# A helical minibinder against the flagellar protein FliT

The target is FliT from Budviciaceae, a small helical chaperone involved in building the bacterial flagellum. The sequence used here may be one domain of the protein.

Target sequence: MDEVRAIRELGVELKRVASLHQWVRLVEVDKRIAALLLELRQRDVVAPDTLHAVKQLQLLHKKTVEYCRHEHEVLDQKMKQHQNNREGMAAYASVGYHPGE

The starting design is a 93-residue minibinder: PPSREELRREARELIRAALRVEDGGEPASAEERRYLQLLILEIYLSRGRVRWERARDSPDGKDVLHVEPFAPRSRLAEIAREVLAEELAARRQ

The predicted pose of the binder on its target:
Amino acid sequence: MDEVRAIRELGVELKRVASLHQWVRLVEVDKRIAALLLELRQRDVVAPDTLHAVKQLQLLHKKTVEYCRHEHEVLDQKMKQHQNNREGMAAYASVGYHPGE
Amino acid sequence: PPSREELRREARELIRAALRVEDGGEPASAEERRYLQLLILEIYLSRGRVRWERARDSPDGKDVLHVEPFAPRSRLAEIAREVLAEELAARRQ
């Protein structure tokens, strides 16, 4: 009954955690969105209001991914600026990150 | 080279540190915060294999959101993707 509300609440949470740079929480929200879509795909009929809400969520998700790509590039550039700082890069190298490659 | 088990242990510590920082904890340094953020963003963006399909409104898939992944740059980052999934599942029980 309130599935439209649940979908809209996922969109609000997506925007909230992305704007707060809570990237781990963003991964969690993304998993919930994926689960929602899998469940809806199994239905023979999806109400028009539900489909509209899903489309709005998809558009918001696309914008959120674009924002995250931008934020990743910003952080990647900052790490390149510190490439000559071997202490920081040694710690980062243990996780296998290499700036700009 | 580090074993898979050593990498999983290291990834778990980094993921838990990232969760603590997001819960309001203090990172050891601004540089550590950046490393944690880069790791998580790389994991998030690599989830681009998650496909969005319109719920049966188009057979051609044009509305499917396909996020081009950043390929993980190391064995640790690839393992960290797995570890993050485990940690998130454990938090939900």

The site lies across FliT's helices, mainly from W23 to R41 and from H61 to R86, and mixes nonpolar and charged side chains. The binder lays its second helix along this surface, with its first and third helices alongside. All structures and binding effects described here are computed, not measured. Each trial mutates the best design so far, called the reference, and is compared with it.

## Trial 1: L45A

Compared with the reference, the binder carrying L45A shows a large predicted loss of affinity. L45, in the second helix, rests against FliT's C68, R69 and H72. Alanine is probably too short to fill that space, and the variant has no reliably modelled placement. The starting design remains the reference.

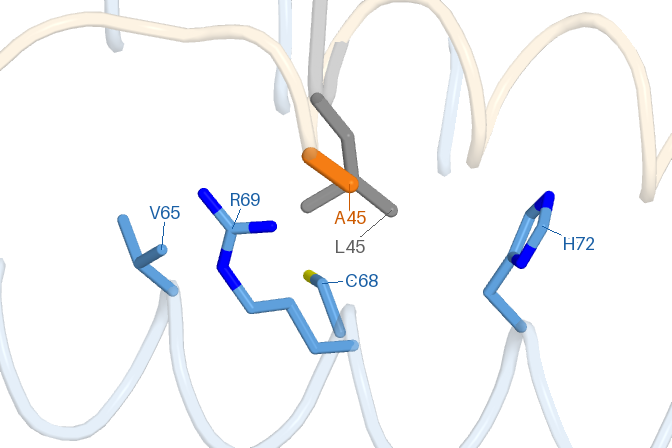
L45A beside FliT's V65, C68, R69 and H72; close-ups show the old side chain in gray, the new one in orange and target residues in blue. In every panel, a dashed line is a polar contact in that particular model; some don't hold up in repeat predictions, and the text doesn't count them.

## Trial 2: I40M, R73E and L76I

Together, I40M, R73E and L76I are predicted to be neutral for binding. In the second helix, methionine covers FliT's W23 and V24 as isoleucine does, suggesting some freedom in nonpolar shape. The binder settles differently, and loop position 73 and third-helix position 76 give up their contacts with the target's C-terminal tail. The mutations are not kept.

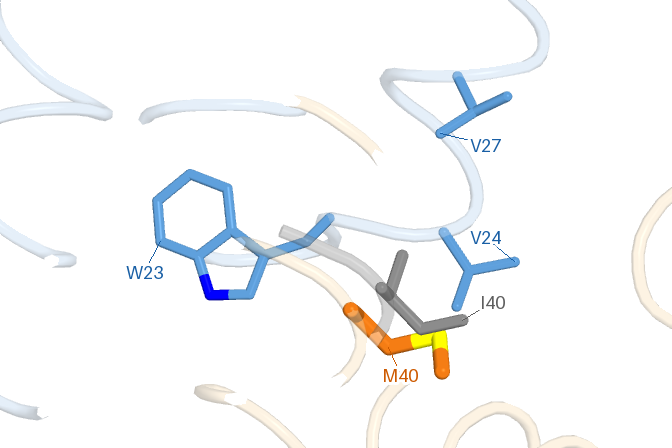
I40M with FliT's W23, V24 and V27.

## Trial 3: L84E

Where L84E is made, predicted affinity slips. L84, in the third helix, lies against FliT's V27, and the variant cannot be placed with confidence. Glutamate probably suits this spot poorly because it brings a charge to a nonpolar contact, near the target's acidic E28. Leucine stays.

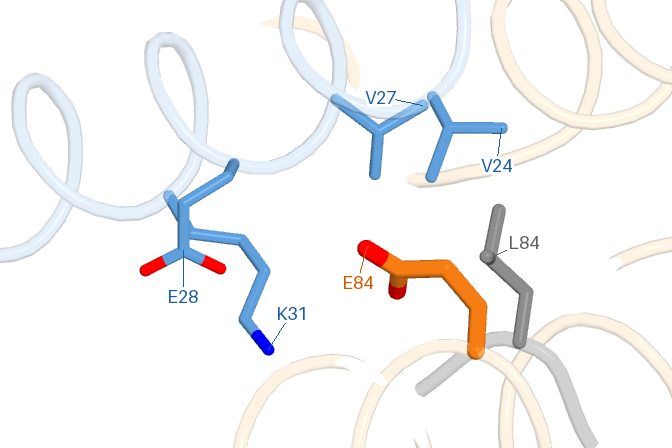
L84E with FliT's V24, V27, E28 and K31.

## Trial 4: A18K, R56M and R73Y

Adding A18K, R56M and R73Y should make binding weaker, by prediction. In the reference, first-helix A18 grazes FliT's V24, loop residue R73 grazes its E101, and second-helix R56 has no lasting partner. The variant's placement is uncertain, and such marginal contacts do not explain the loss. The reference stands.

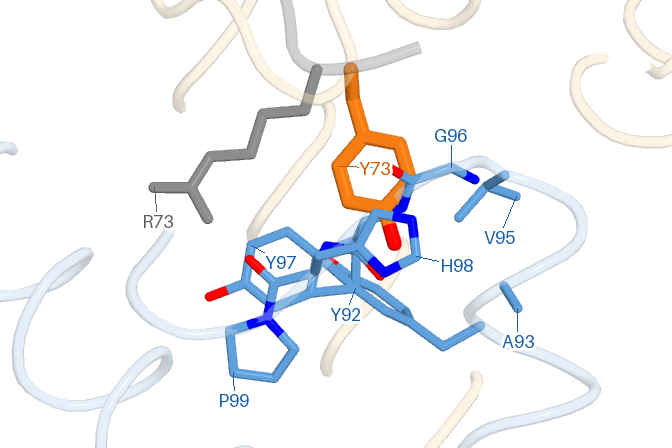
R73Y, overlaid on the earlier pose, near FliT's tail from Y92 to P99.

## Trial 5: Y44K, R47H and W52M

The model indicates that Y44K, R47H and W52M together weaken the interface. All lie in the second helix. Y44 sits among FliT's L26, V27, D30, V65 and C68, R47 forms a salt bridge with its D30, and W52 meets its L37 and Q58. No dependable complex emerges. Lost aromatic surface and lost charge pairing are both plausible causes, and the set is dropped.

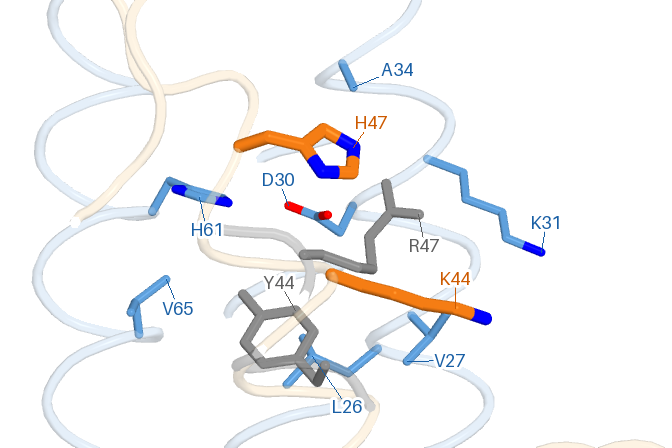
Y44K and R47H among FliT's L26, V27, D30, K31 and V65.

## Trial 6: L41I, V67A and S74K

For L41I, V67A and S74K, the prediction is a probable wash. At second-helix position 41, isoleucine keeps leucine's contacts with FliT's W23, C68 and H72 but not with E71, so a similarly sized aliphatic group seems acceptable. Loop positions 67 and 74 have no regular target contact before or after. The reference is unchanged.

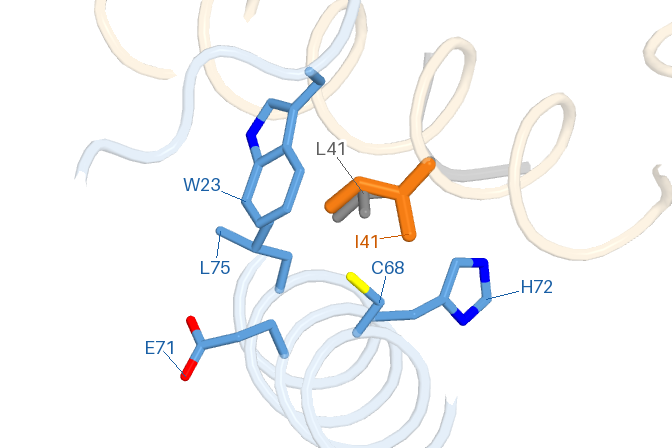
L41I with FliT's W23, C68, E71, H72 and L75.

## Trial 7: L45S

Relative to the reference, L45S brings a large loss of predicted affinity and leaves the binder without a credible placement. Serine, like alanine, is much smaller than the leucine covering FliT's C68, R69 and H72. The shared result suggests that missing bulk is the problem, whether the replacement is polar or not. L45 stays.

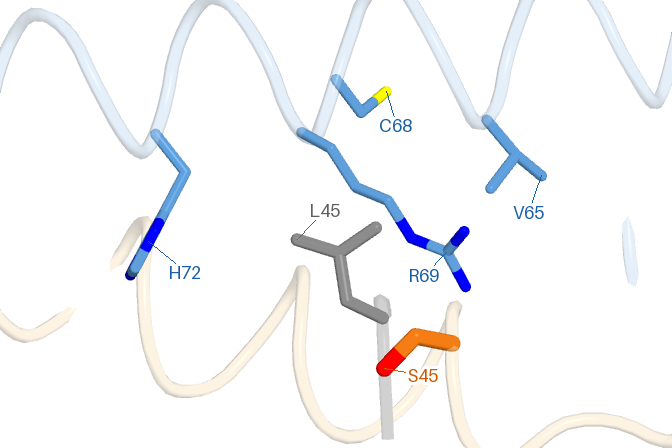
L45S with FliT's V65, C68, R69 and H72.

## Trial 8: R47Y, A85W and L88H

Introduced together, R47Y, A85W and L88H are a neutral change for modelled binding. Position 47 loses its salt bridge to FliT's D30. In the third helix, W85 leans on the target's K31, which alanine only brushes, and H88 retains contact with its V24 and E28 while hydrogen bonding to the V24 backbone. Gains and losses may cancel, and none of the mutations is kept.

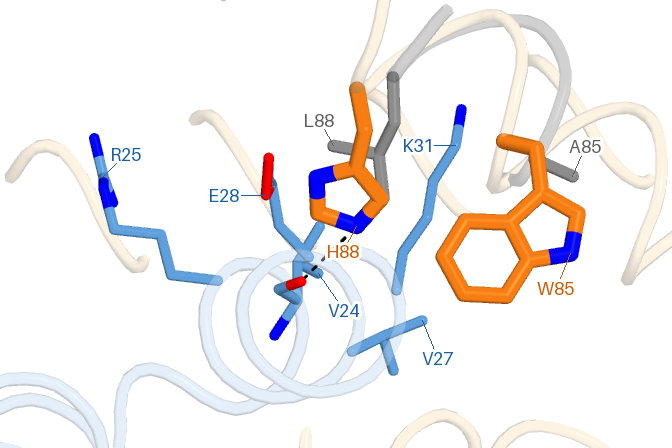
L88H and A85W with FliT's V24, R25, V27, E28 and K31.

## Trial 9: E22F and L41F

With E22F and L41F, predicted affinity falls sharply and the placement becomes unreliable. First-helix E22 hydrogen bonds to the backbone of FliT's W23, V24 and R25 and pairs with R25's charge, none of which a phenyl ring can do. At position 41, a ring may crowd the space between the target's W23 and H72. Either could be responsible, and both are discarded.

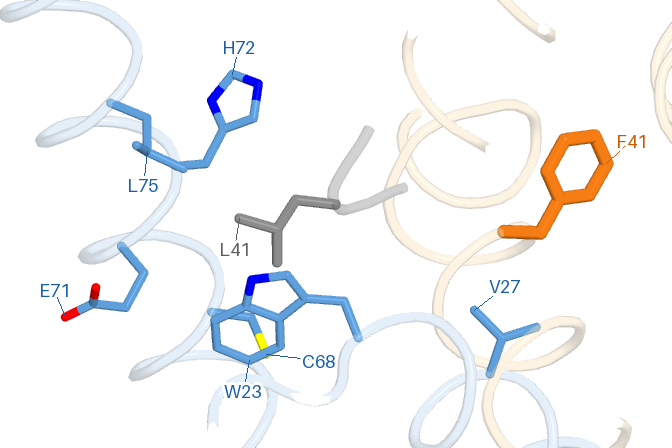
L41F, overlaid on the earlier pose, with FliT's W23, C68, H72 and L75.

## Trial 10: A30R

Adding A30R is expected to make binding tighter. Neither alanine nor arginine at this second-helix position has a persistent target contact. Elsewhere the binder's V50 gains contact with FliT's L38, but the contacts give no clear explanation for the improvement. This variant becomes the reference.

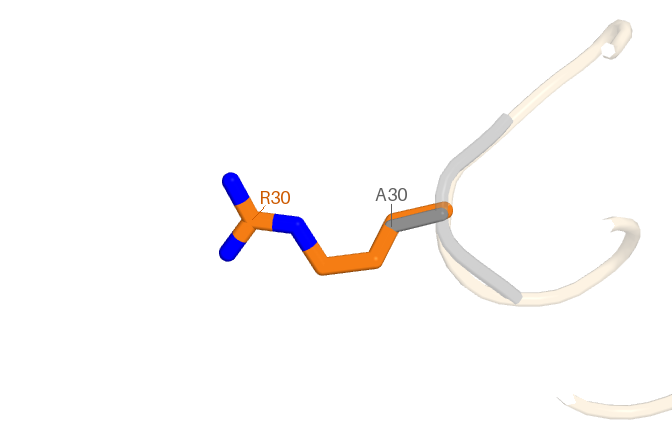
A30R, with no target residue close enough to be drawn.

## Trial 11: Y44F and G48Q

According to the model, Y44F and G48Q strengthen the interface. Without the hydroxyl, the ring at position 44 still meets FliT's L26, D30, V65 and C68, though no longer V27. One helical turn along, glutamine replaces a glycine that has no stable contact, hydrogen bonding to the target's D30 and H61 and lying against its V65.

The binder repositions, and its R49 loses contact with those same residues. Glutamine may suit this polar rim better, although the mutations are not tested separately. Both are carried forward.

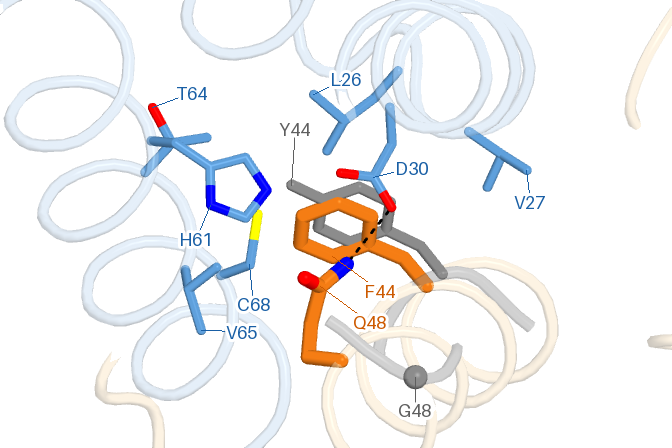
Y44F and G48Q with FliT's L26, V27, D30, H61, V65 and C68.

## Trial 12: L45F, V67Q and F70S

The prediction for L45F, V67Q and F70S is a probable improvement. F45 meets FliT's C68, R69 and H72, as leucine does, and its broader face may cover them better, consistent with the losses for small side chains. In the loop, position 67 trades a glancing contact with the target's V65 for one with R69, and position 70 lets go of H72. Credit cannot be divided, and the whole set enters the reference.

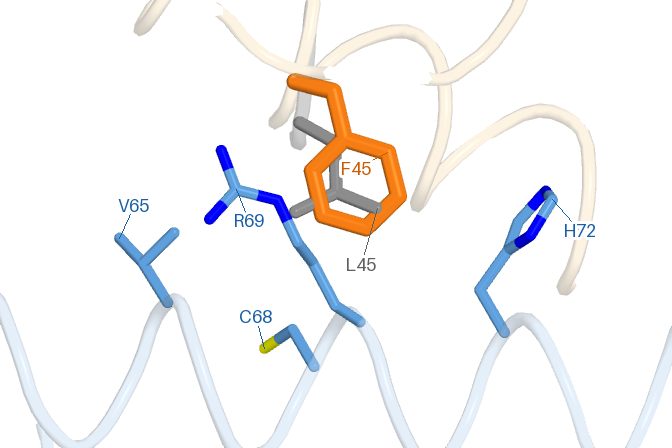
L45F with FliT's V65, C68, R69 and H72.

## Trial 13: R9A, L84I and R92H

Against the reference, the binder carrying R9A, L84I and R92H shows a predicted loss of affinity. First-helix position 9 and third-helix position 92 have no consistent target contact in either form, while I84 reaches FliT's V24 as well as V27. However, the binder moves, and its R47 loses a hydrogen bond to the target's D30 backbone and its packing against D30 and K31. That may outweigh the added contacts. The set is dropped.

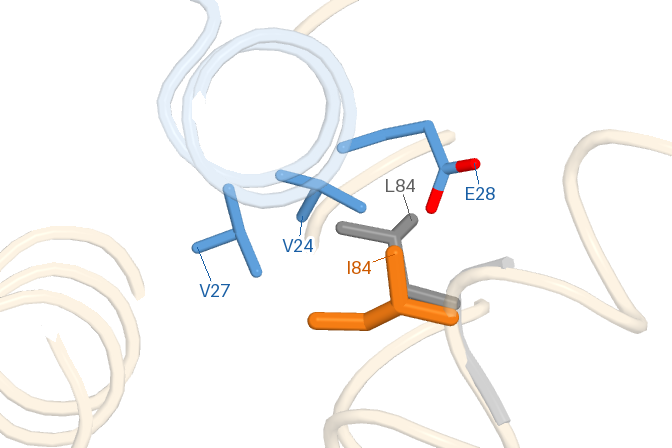
L84I with FliT's V24, V27 and E28, with the old binder overlaid on the new pose.

## Trial 14: L14F, E22Y and R51Y

In this binder, L14F, E22Y and R51Y are a major predicted setback, leaving no trustworthy complex. In the reference, first-helix L14 has no firm target contact, and E22 lies against FliT's Q22 and V24. Second-helix R51 forms a salt bridge with the target's D30 and a hydrogen bond with its H61. Losing that charge pair may matter, as may an aromatic ring at position 22 again. The reference holds.

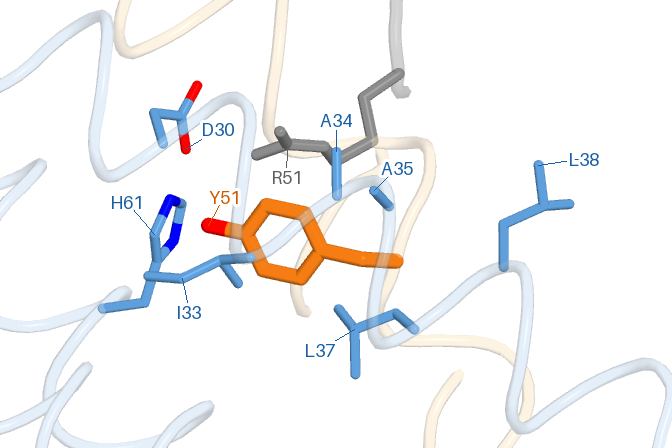
R51Y, overlaid on the earlier pose, with FliT's D30, A34, L37 and H61.

## Trial 15: R34L

Where R34L is made, computed affinity is preserved. At this second-helix position, leucine keeps arginine's contacts with FliT's K78 and M79 but loses L75, which the binder's Q37 picks up along with a hydrogen bond to the target's W23. The position appears to need hydrocarbon contact more than charge. The mutation is not adopted here.

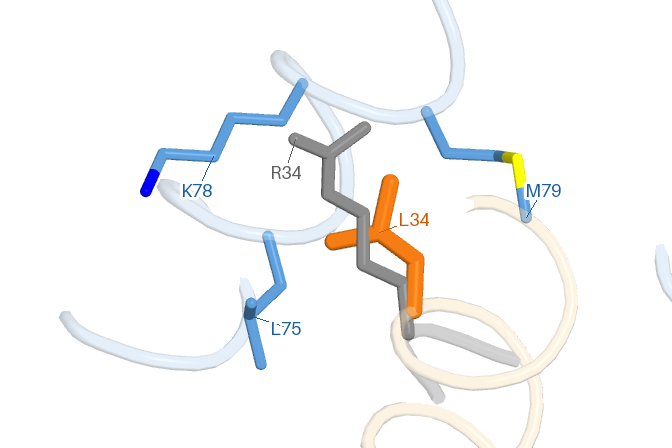
R34L with FliT's L75, K78 and M79.

## Trial 16: R34L, L65S and A71L

Adding R34L, L65S and A71L should tighten binding, according to the calculation. L34 again meets FliT's K78 and M79, and loop position 65 stays clear of the target. L71, also in the loop, reaches the target's V65 and R69, where alanine makes no lasting contact. The binder's E22 also regains its salt bridge to FliT's R25.

Since R34L alone is neutral, the gain probably involves the loop, with L71's new packing a plausible but unisolated cause. This variant becomes the reference.

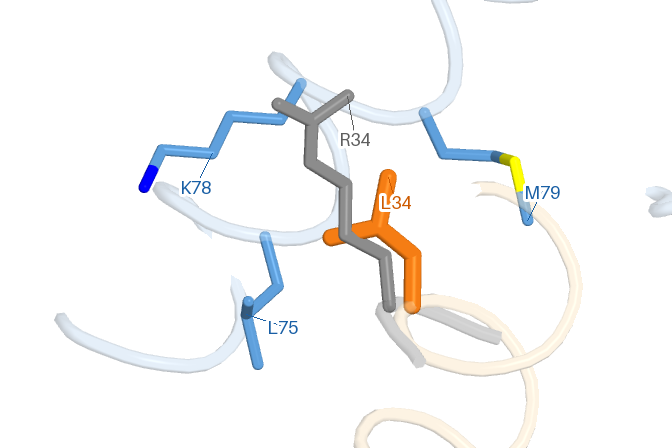
R34L, in the combined variant, with FliT's L75, K78 and M79.

## Trial 17: L34I, Y35L and L41V

The model has L34I, Y35L and L41V greatly weakening the interface, with no convincing placement. In the reference, L34 meets FliT's K78 and M79, Y35 meets M79, and L41 meets W23, C68 and H72. Valine may be too short at position 41, where isoleucine was tolerated, but reshaping the contacts with M79 could also contribute. None is kept.

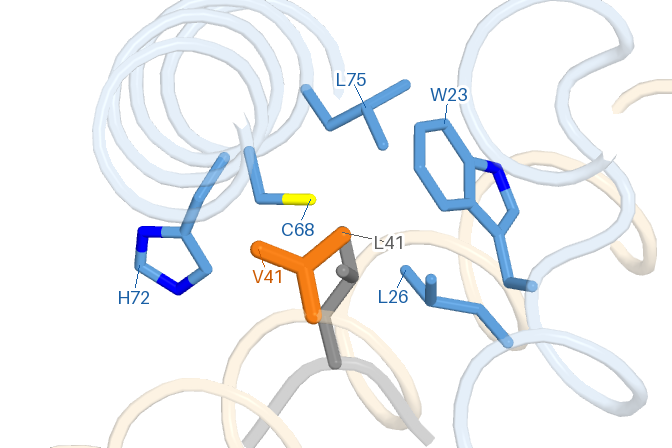
L41V with FliT's W23, L26, C68, H72 and L75.

## Trial 18: S70F

For S70F, the prediction is a probable and severe impairment. The backbone of loop residue S70 hydrogen bonds to FliT's R69, and the variant cannot be positioned reliably. Earlier references carry phenylalanine here, so the effect seems to depend on context: the ring may disturb a loop that now includes L71. Serine stays.

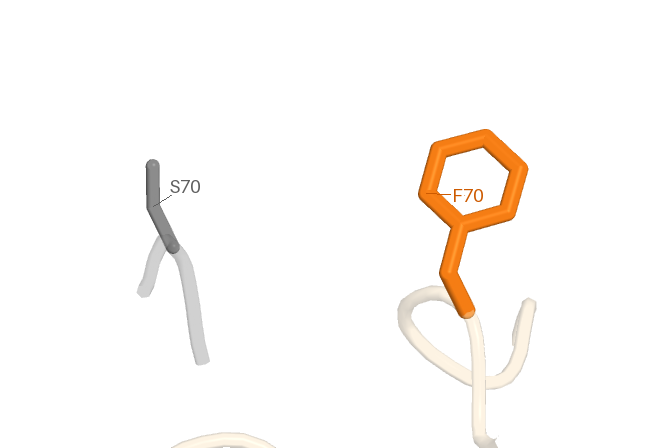
S70F, overlaid on the earlier pose, with no target residue close enough to be drawn.

## What FliT favors in a binder

The best design is that of trial 16, carrying A30R, R34L, Y44F, L45F, G48Q, L65S, V67Q, F70S and A71L. Its interface is confidently modelled, and it is predicted to bind far better than the start.

Final sequence: PPSREELRREARELIRAALRVEDGGEPASREERLYLQLLILEIFFSRQRVRWERARDSPDGKDVSHQEPSLPRSRLAEIAREVLAEELAARRQ

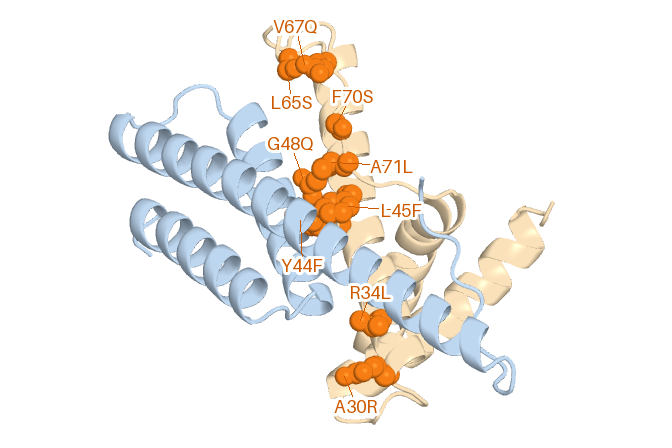
The final complex, with FliT in pale blue, the binder in pale orange and side chains that differ from the start as orange spheres.

The predictions favor a nonpolar face on the binder's second helix. Position 45 needs bulk, leucine or phenylalanine, against FliT's C68, R69 and H72. The favored designs have an aromatic ring at 44, over the target's L26, V65 and C68, and a leucine-sized side chain at 41, between its W23 and H72. Binder residues L34, Y35, L38 and I40 extend this face, and L84 covers FliT's V27.

Around that core, the predictions favor complementary polar groups: binder R47, Q48 and R51 toward the target's D30 and H61, and binder E22 toward its R25. In the loop, they favor serine at 70 beside a leucine at 71 that reaches FliT's V65 and R69.

The clearest changes to avoid in the binder are small residues at 45, glutamate at 84 and phenylalanine at 70 in the final loop. Aromatics at 22, phenylalanine or valine at 41, lysine at 44 and tyrosine at 51 are also suspect, though their predicted losses come only in combination with other mutations.